# Nanobody substitutions against a bacterial glycoside hydrolase family protein

The target was a bacterial glycoside hydrolase family protein, or possibly one domain of it.

Target sequence: MLSKKLVRYANSAVSCIYVPISAKMLASFIDFNYNVGEYRFCHSSTVELLNKREYEAACEGMRKYTLSG

Starting nanobody, numbered sequentially along the chain: EVQLVESGGGLVQPGGSLRLSCAASGRTSGVIGKGWYRQAPGKGRELVAGISVLGGTTGYADSVKGRFTISRDNAKNTLYLQMNSLRPEDTAVYYCAFPLVNLDLDDDEPKDYWGQGTLVTVSS

The two are predicted to dock like this:
Amino acid sequence: MLSKKLVRYANSAVSCIYVPISAKMLASFIDFNYNVGEYRFCHSSTVELLNKREYEAACEGMRKYTLSG
Amino acid sequence: EVQLVESGGGLVQPGGSLRLSCAASGRTSGVIGKGWYRQAPGKGRELVAGISVLGGTTGYADSVKGRFTISRDNAKNTLYLQMNSLRPEDTAVYYCAFPLVNLDLDDDEPKDYWGQGTLVTVSS
């Protein structure tokens, strides 16, 4: 059972997305959102590219953020 | 399964307006967003407008900002696109799409539901 905090971060991560995503992508976005917060996640180049269905570019940008901390 | 049916397309003069509707039926669990796309003859399908389910976040293609408005009526399970100040370059088949979170861990394919499309022709 997911904690209330994890559910909140999952809902927050998809709150600004209107394109299809996989379970693996969702998990990565929850982690990203947890580390930078909803405002920064939703205004990131990752989400901008994602919402244009530019999945490869969005994933590369996300790796930059998660690897850098 | 979700079934999507677009309506409201037609012939309109430049400067005119149309309102497209996308009626949804069936189970919508897993849907995280709703969007309008269009495909002009000989071109690829492009995003026109999107709206997220949980946050209501909207986005628009630069070519339609200020002229088109996406909205929804959750009680009627209907997505709308209000198109104002129409131009000949807006001529296209318009599709609605309901994107999902694909929870199949063995399948990385993004999944969404699509309608059949409704034709909008902007011409004198």
């Amino acid at each position: 059972m997911l904690s209330k905090k994890l559910v909140r971060y999952a809902n927050s991560a998809v709150s600004c997305i209107y394109v299809p995503i996989s379970a693996k992508m969702l998990a990565s976005f929850i982690d990203f959102n947890y580390n930078v917060g909803e405002y920064r996640f939703c205004h990131s180049s990752t989400v901008e590219l994602l919402n244009k269905r530019e999945y490869e570019a969005a994933c590369e940008g996300m790796r930059k953020y998660t690897l850098s901390g | 399964e979700v079934q999507l049916v677009e309506s409201g397309g037609g012939l309109v003069q430049p400067g005119g307006s149309l309102r497209l509707s996308c009626a949804a039926s069936g189970r919508t669990s897993g849907v995280i967003g709703k969007g309008w796309y269009r495909q002009a003859p000989g071109k690829g399908r492009e995003l026109v407008a999107g709206i997220s389910v949980l946050g209501g976040t909207t986005g628009y293609a630069d070519s339609v900002k200020g002229r088109f408005t996406i909205s929804r009526d959750n009680a009627k399970n209907t997505l709308y696109l209000q198109m104002n100040s129409l131009r000949p370059e807006d001529t296209a088949v318009y599709y609605c799409a309901f994107p999902l979170v694909n929870l199949d861990l063995d399948d990385d394919e993004p999944k969404d539901y699509w309608g059949q499309g409704t034709l909008v022709t902007v011409s004198s």

All structures and changes in binding described here were computed, and none was checked by measurement.

## Trial 1

The substitution p.Ile32Tyr replaced a CDR1 residue that lay against target Val14 and Ile21. Predicted affinity decreased relative to the starting design, which was kept. The variant had no reliable modelled placement, so contacts could not explain the loss.

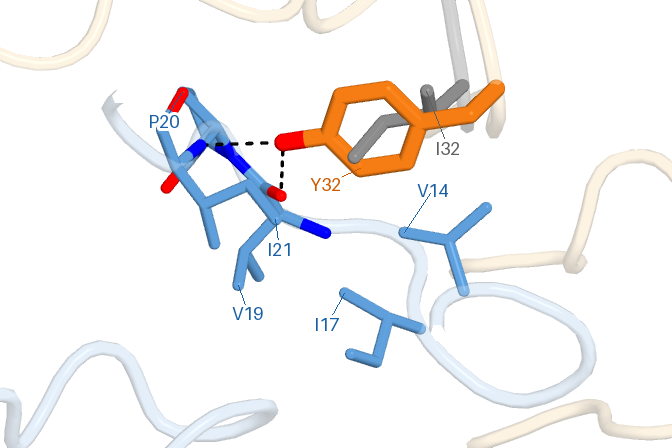
Binder p.Ile32Tyr near target Val14 and Ile21, with the old side chain gray, the new one orange and target residues blue. Throughout, dashed lines are the polar contacts of just the one model drawn; the text goes by what most predictions agree on, which may be fewer bonds.

## Trial 2

In CDR2, p.Thr57Leu replaced a threonine that hydrogen-bonded to the backbone of target Ser15 and touched Cys16. The variant was predicted to bind more weakly. Leucine lacks a hydroxyl, and losing that bond may have mattered in this design.

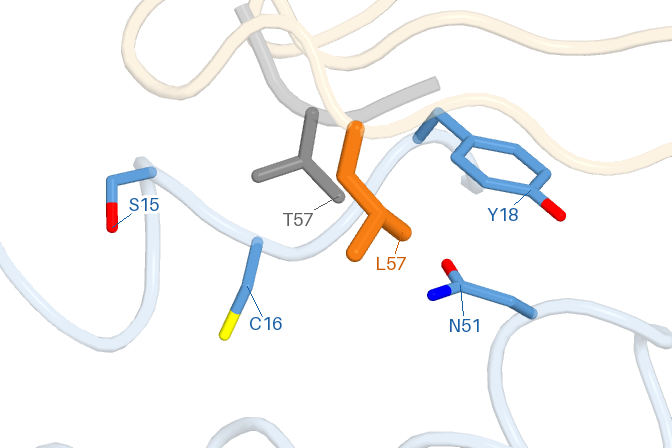
Binder p.Thr57Leu beside target Ser15 and Cys16.

## Trial 3

This trial combined p.Ser52Phe and p.Thr57Asn in CDR2 with p.Asn102Phe in CDR3. Binder Ser52 and Thr57 each bonded to the target's Ser15 backbone and touched Cys16, while Asn102 made backbone hydrogen bonds with target Ile21 and Ala23. The calculation strongly disfavored the combination. Crowding at position 52 was plausible, but no substitution was isolated.

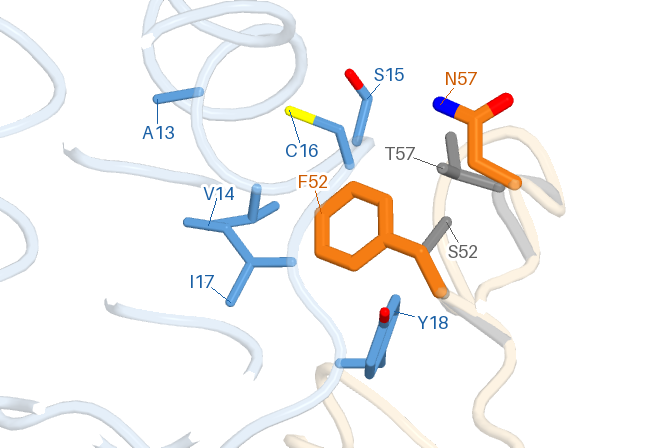
Binder p.Ser52Phe and p.Thr57Asn, overlaid on the earlier pose near target Ser15 and Cys16.

## Trial 4

CDR2 Ile51, which only grazed target Tyr18, was changed by p.Ile51Asp. Predicted affinity fell. So marginal a contact explained little, although a charge here may have disturbed the nanobody's own packing.

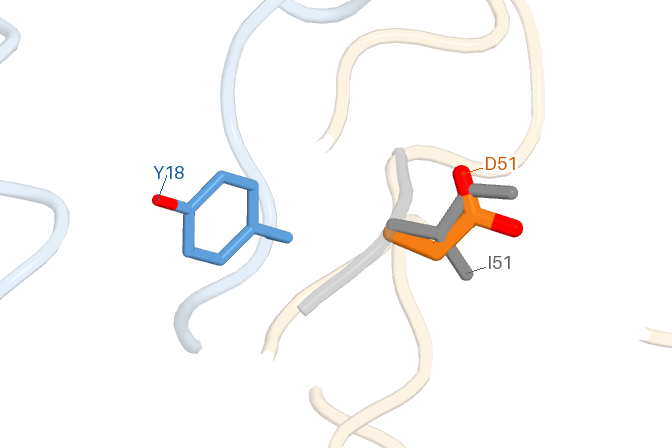
Binder p.Ile51Asp with target Tyr18.

## Trial 5

With p.Gly55Phe, a ring was added to a CDR2 residue whose backbone hydrogen-bonded to that of target Ser15. The variant was predicted to bind much more weakly, leaving the starting design in place. A rigid, hydrophobic ring may have fitted this site poorly.

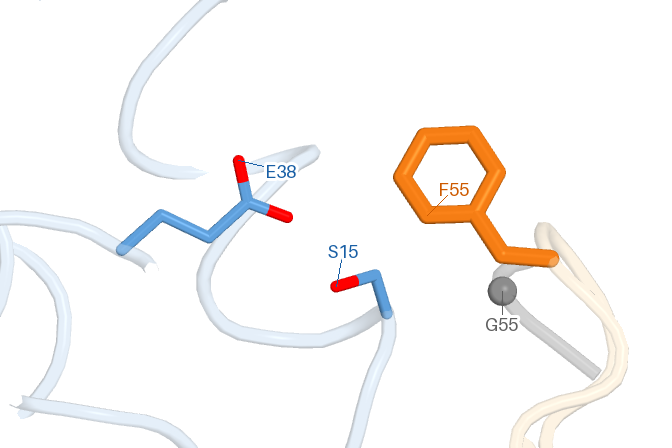
Binder p.Gly55Phe near target Ser15 and Glu38.

## Trial 6

Here p.Ile32Tyr and p.Lys34Met in CDR1 accompanied p.Gly55Lys in CDR2. Ile32 had touched target Val14 and Ile21, Lys34 had brushed target Tyr18, and Gly55 had bonded to target Ser15. Predicted affinity increased, and this became the best design so far.

Tyr32 lay against target Val14, Ile17 and Val19 and hydrogen-bonded to the backbone of Val19 and Ile21. Lys55 kept the backbone bond, contacted target Ser15 and Cys42, and formed a salt bridge with Glu38. Binder Met34 remained peripheral. Since tyrosine alone had been disfavored, the gain apparently depended on one or both accompanying substitutions.

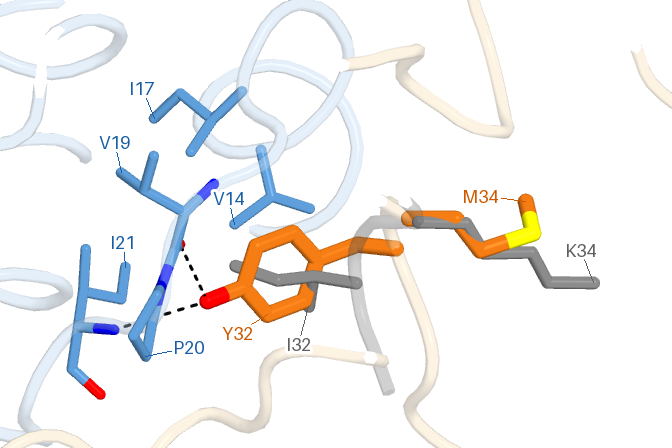
Binder p.Ile32Tyr and p.Lys34Met with target Val14, Ile17, Val19 and Ile21.

## Trial 7

In CDR3, p.Leu105Ile altered a residue in faint contact with target Ala23 and Lys24. Predicted affinity was essentially unchanged, and the substitution was not kept. Ile105 only skimmed target Lys24, suggesting that branching mattered little here. Elsewhere, binder Lys55 gained packing against target Glu38.

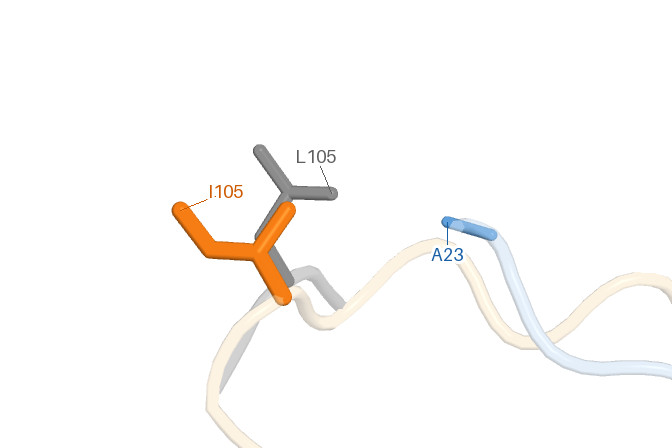
Binder p.Leu105Ile beside target Ala23.

## Trial 8

The substitution p.Ser52Arg replaced the CDR2 serine that bonded to the target's Ser15 backbone and rested against Cys16 and Ile17. Predicted affinity dropped sharply. No reliable placement emerged, but arginine was probably too large for a site that suited a small hydroxyl.

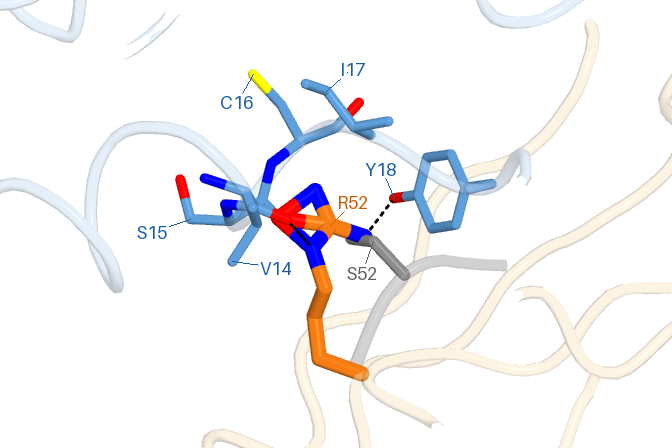
Binder p.Ser52Arg near target Ser15, Cys16 and Ile17.

## Trial 9

In CDR1, p.Tyr32Met removed the tyrosine that touched target Val14, Ile17 and Val19 and bonded to the Val19 and Ile21 backbone. The variant was predicted to bind far more weakly. Methionine offers neither ring nor hydroxyl, and the best design so far probably relied on that pairing.

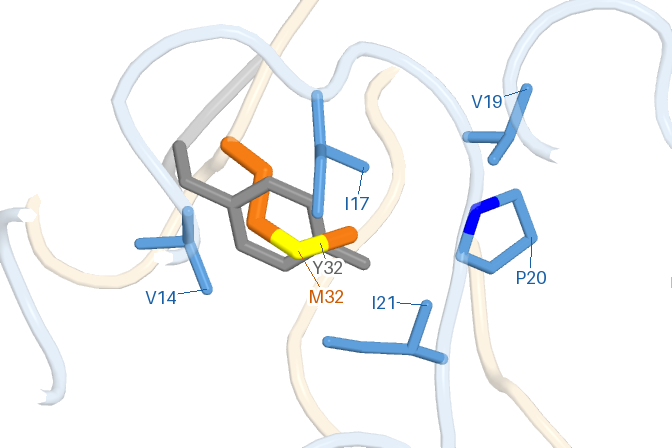
Binder p.Tyr32Met among target Val14, Ile17, Val19 and Ile21.

## Trial 10

CDR2 received p.Ile51Val, p.Ser52Tyr and p.Thr58Ile. Ile51 and Thr58 had scarcely reached target Tyr18, whereas Ser52 engaged target Ser15, Cys16 and Ile17. The set was strongly disfavored by the calculation. Bulk at position 52 was again a possible cause, though the other substitutions could have contributed.

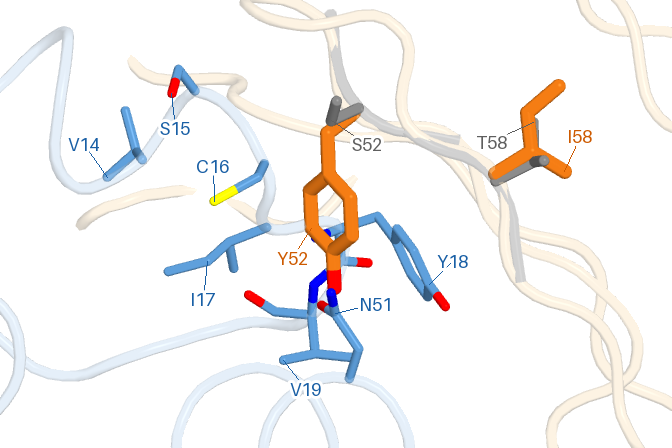
Binder p.Ser52Tyr and p.Thr58Ile, overlaid on the earlier pose near target Ser15 through Tyr18.

## Trial 11

CDR1 Gly33, lightly touching target Ile17 and Tyr18, was changed by p.Gly33Leu. Predicted affinity decreased greatly. There may have been no room for leucine, or the loop may have needed glycine's backbone freedom.

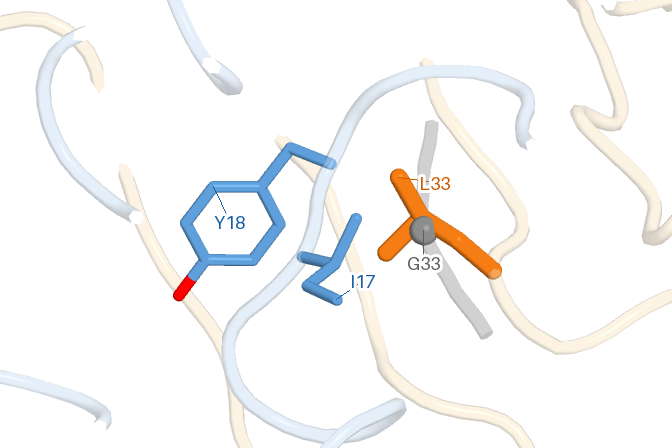
Binder p.Gly33Leu beside target Ile17 and Tyr18.

## Trial 12

CDR3 received p.Val101Ile, p.Pro110Glu and p.Asp112Gln. Val101 had contacted target Ile21 and Leu26, and Pro110 target Pro20 and Tyr55. Asp112 had touched target Pro20 and formed a salt bridge with Arg53. Much weaker binding was predicted. Losing proline's rigidity or the charge pair might have been responsible, but the effects were inseparable.

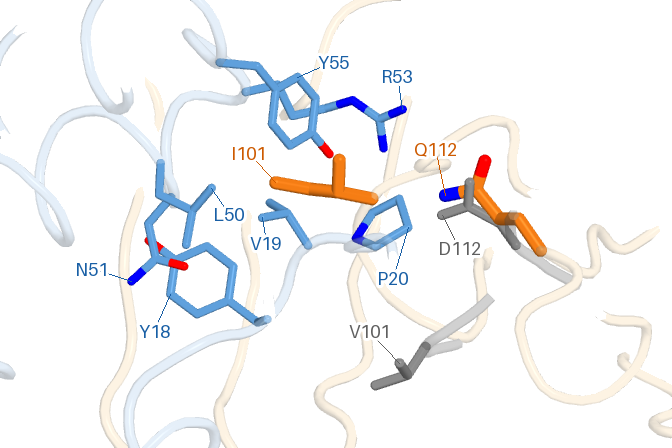
Binder p.Val101Ile and p.Asp112Gln, overlaid on the earlier pose with target Pro20, Arg53 and Tyr55.

## Trial 13

This trial spanned the three CDRs with p.Tyr32Ile, p.Ser52Thr and p.Leu105Val. Tyr32 had bonded to target Val19 and Ile21, and Ser52 to target Ser15, while Leu105 brushed target Ala23 and Lys24. The calculation disfavored the variant. Loss of the tyrosine's bonds would fit trial 9, although that cause was not isolated.

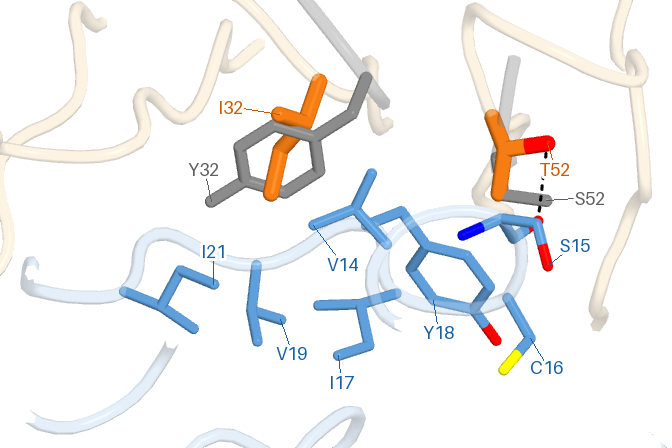
Binder p.Tyr32Ile and p.Ser52Thr with target Ser15, Val19 and Ile21.

## Trial 14

In CDR2, p.Ile51Glu replaced the isoleucine at the edge of target Tyr18. The variant was predicted to bind much more weakly, so the trial 6 design remained the best so far. Both acidic replacements had now been disfavored, suggesting that this hydrophobic residue supported the loop.

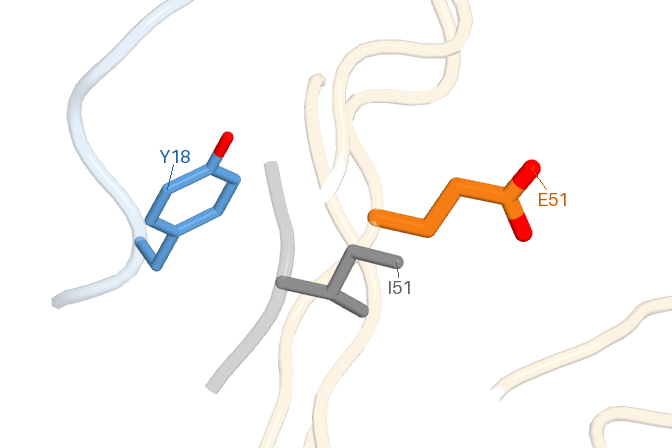
Binder p.Ile51Glu with target Tyr18.

## Trial 15

The substitution p.Thr57Ile changed a CDR2 residue that by now only rested against target Cys16. The variant was predicted to bind more tightly and became the best design so far.

Ile57 kept that contact. Binder Leu47, Lys55 and Leu103 gained packing against target Arg53, Glu38 and Leu2, respectively. Hydrogen bonds from Tyr37 to target Arg53 and from Leu100 to target Ile21 disappeared, as did Pro99's contact with target Tyr18. Unlike leucine in trial 2, isoleucine preserved threonine's beta branching and had no Ser15 bond to forfeit, and either difference may have mattered.

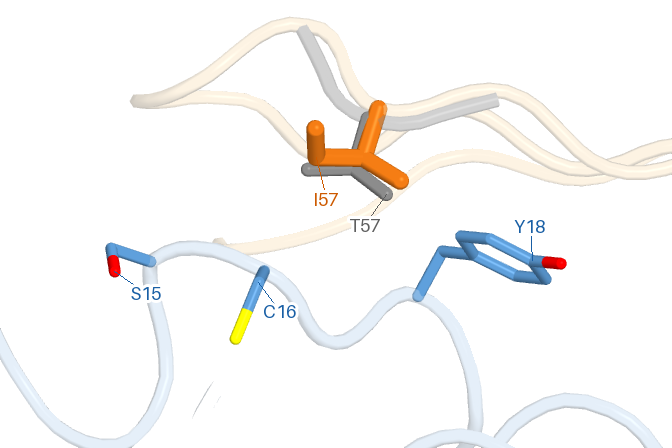
Binder p.Thr57Ile near target Ser15, Cys16 and Tyr18.

## Trial 16

In CDR3, p.Asp112Val replaced an aspartate that touched target Pro20 but no longer paired with Arg53. Predicted affinity increased, and the substitution was carried forward. Val112 still met target Pro20, while binder Asn102 gained packing and Asp108 a backbone hydrogen bond, both with target Ala23. A nonpolar side chain probably suited the proline ring better than an unpaired charge.

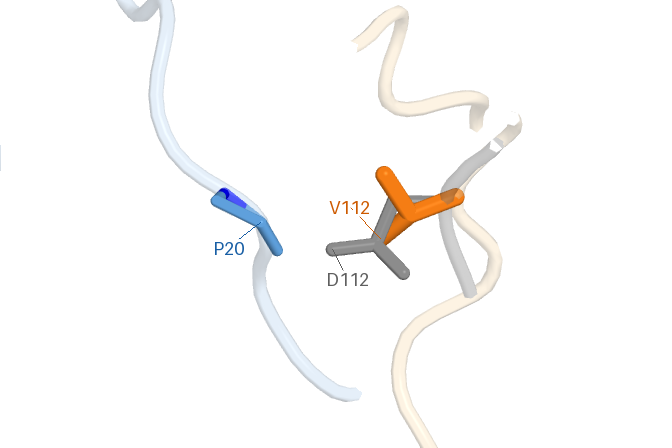
Binder p.Asp112Val beside target Pro20.

## Trial 17

CDR3 Leu105, now seated against target Ala23 and Lys24, was shortened by p.Leu105Val. Predicted affinity stayed about the same, and leucine was retained. Valine made the same contacts, suggesting tolerance for different aliphatic side chains.

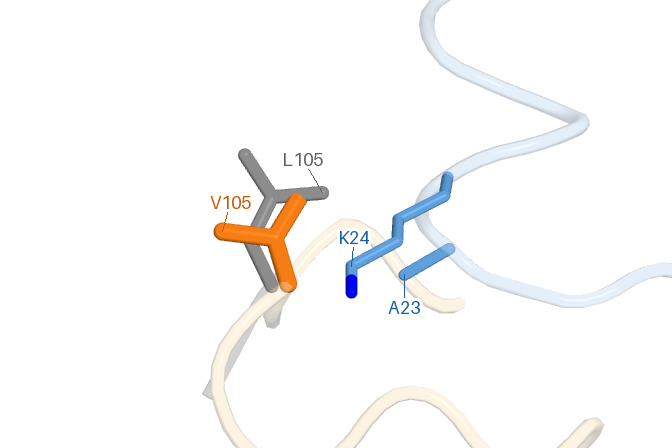
Binder p.Leu105Val with target Ala23 and Lys24.

## Trial 18

CDR3 received p.Asn102Ser, p.Leu105Gln and p.Pro110Asp. Asn102 had contacted target Ala23, Leu105 target Ala23 and Lys24, and Pro110 target Pro20 through Ser22. The variant was predicted to bind more weakly and was set aside.

Ser102 hardly reached target Ala23, and Gln105 had no stable contact. Asp110 touched target Pro20 and Ile21 and bonded to the Ser22 backbone, and binder Val101 gained contact with target Leu26. However, binder Asp108 lost its hydrogen bonds to target Ala23 and Lys24. The losses probably outweighed the gains, though no single substitution could be blamed.

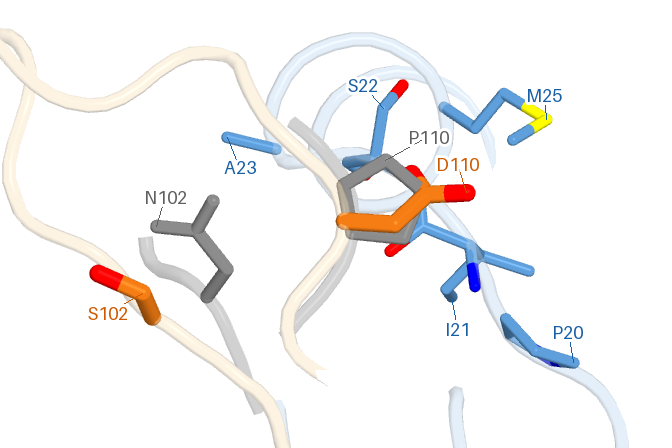
Binder p.Pro110Asp and p.Asn102Ser along target Pro20 through Ala23.

## The resulting design

The best design overall came from trial 16 and carried p.Ile32Tyr, p.Lys34Met, p.Gly55Lys, p.Thr57Ile and p.Asp112Val. It was predicted to bind far more tightly than the start, with a confidently modelled interface.

Final sequence: EVQLVESGGGLVQPGGSLRLSCAASGRTSGVYGMGWYRQAPGKGRELVAGISVLKGITGYADSVKGRFTISRDNAKNTLYLQMNSLRPEDTAVYYCAFPLVNLDLDDDEPKVYWGQGTLVTVSS

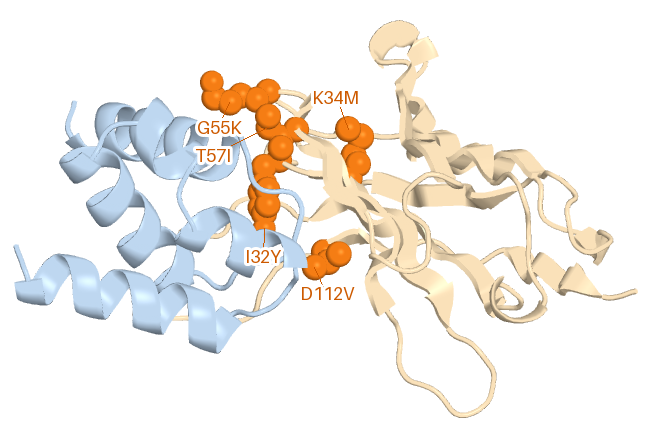
The final complex, with the target pale blue, the binder pale orange and side chains that differ from the start as orange spheres.

## What the predictions favored

The predictions favored a binder that followed target Val14 through Lys24, combining nonpolar packing with hydrogen bonds to the target backbone. In CDR1 and CDR2, this meant tyrosine at 32 in the company of Met34 and Lys55, with the lysine facing target Glu38. It also meant a small serine at 52 and a beta-branched isoleucine at 57, both against target Cys16. In CDR3, the favored design placed Pro110 and nonpolar Val112 against target Pro20, while Asp108 bonded to the backbone of target Ala23 and Lys24. Binder position 105 accepted leucine, isoleucine or valine.

The calculations argued against acidic residues at binder position 51, bulk at 33 or 52, methionine at 32, phenylalanine at 55 and leucine at 57. They also disfavored both combinations that replaced Pro110 with an acid. These preferences could depend on context, since Tyr32 was disfavored alone yet belonged to the design with the highest predicted affinity.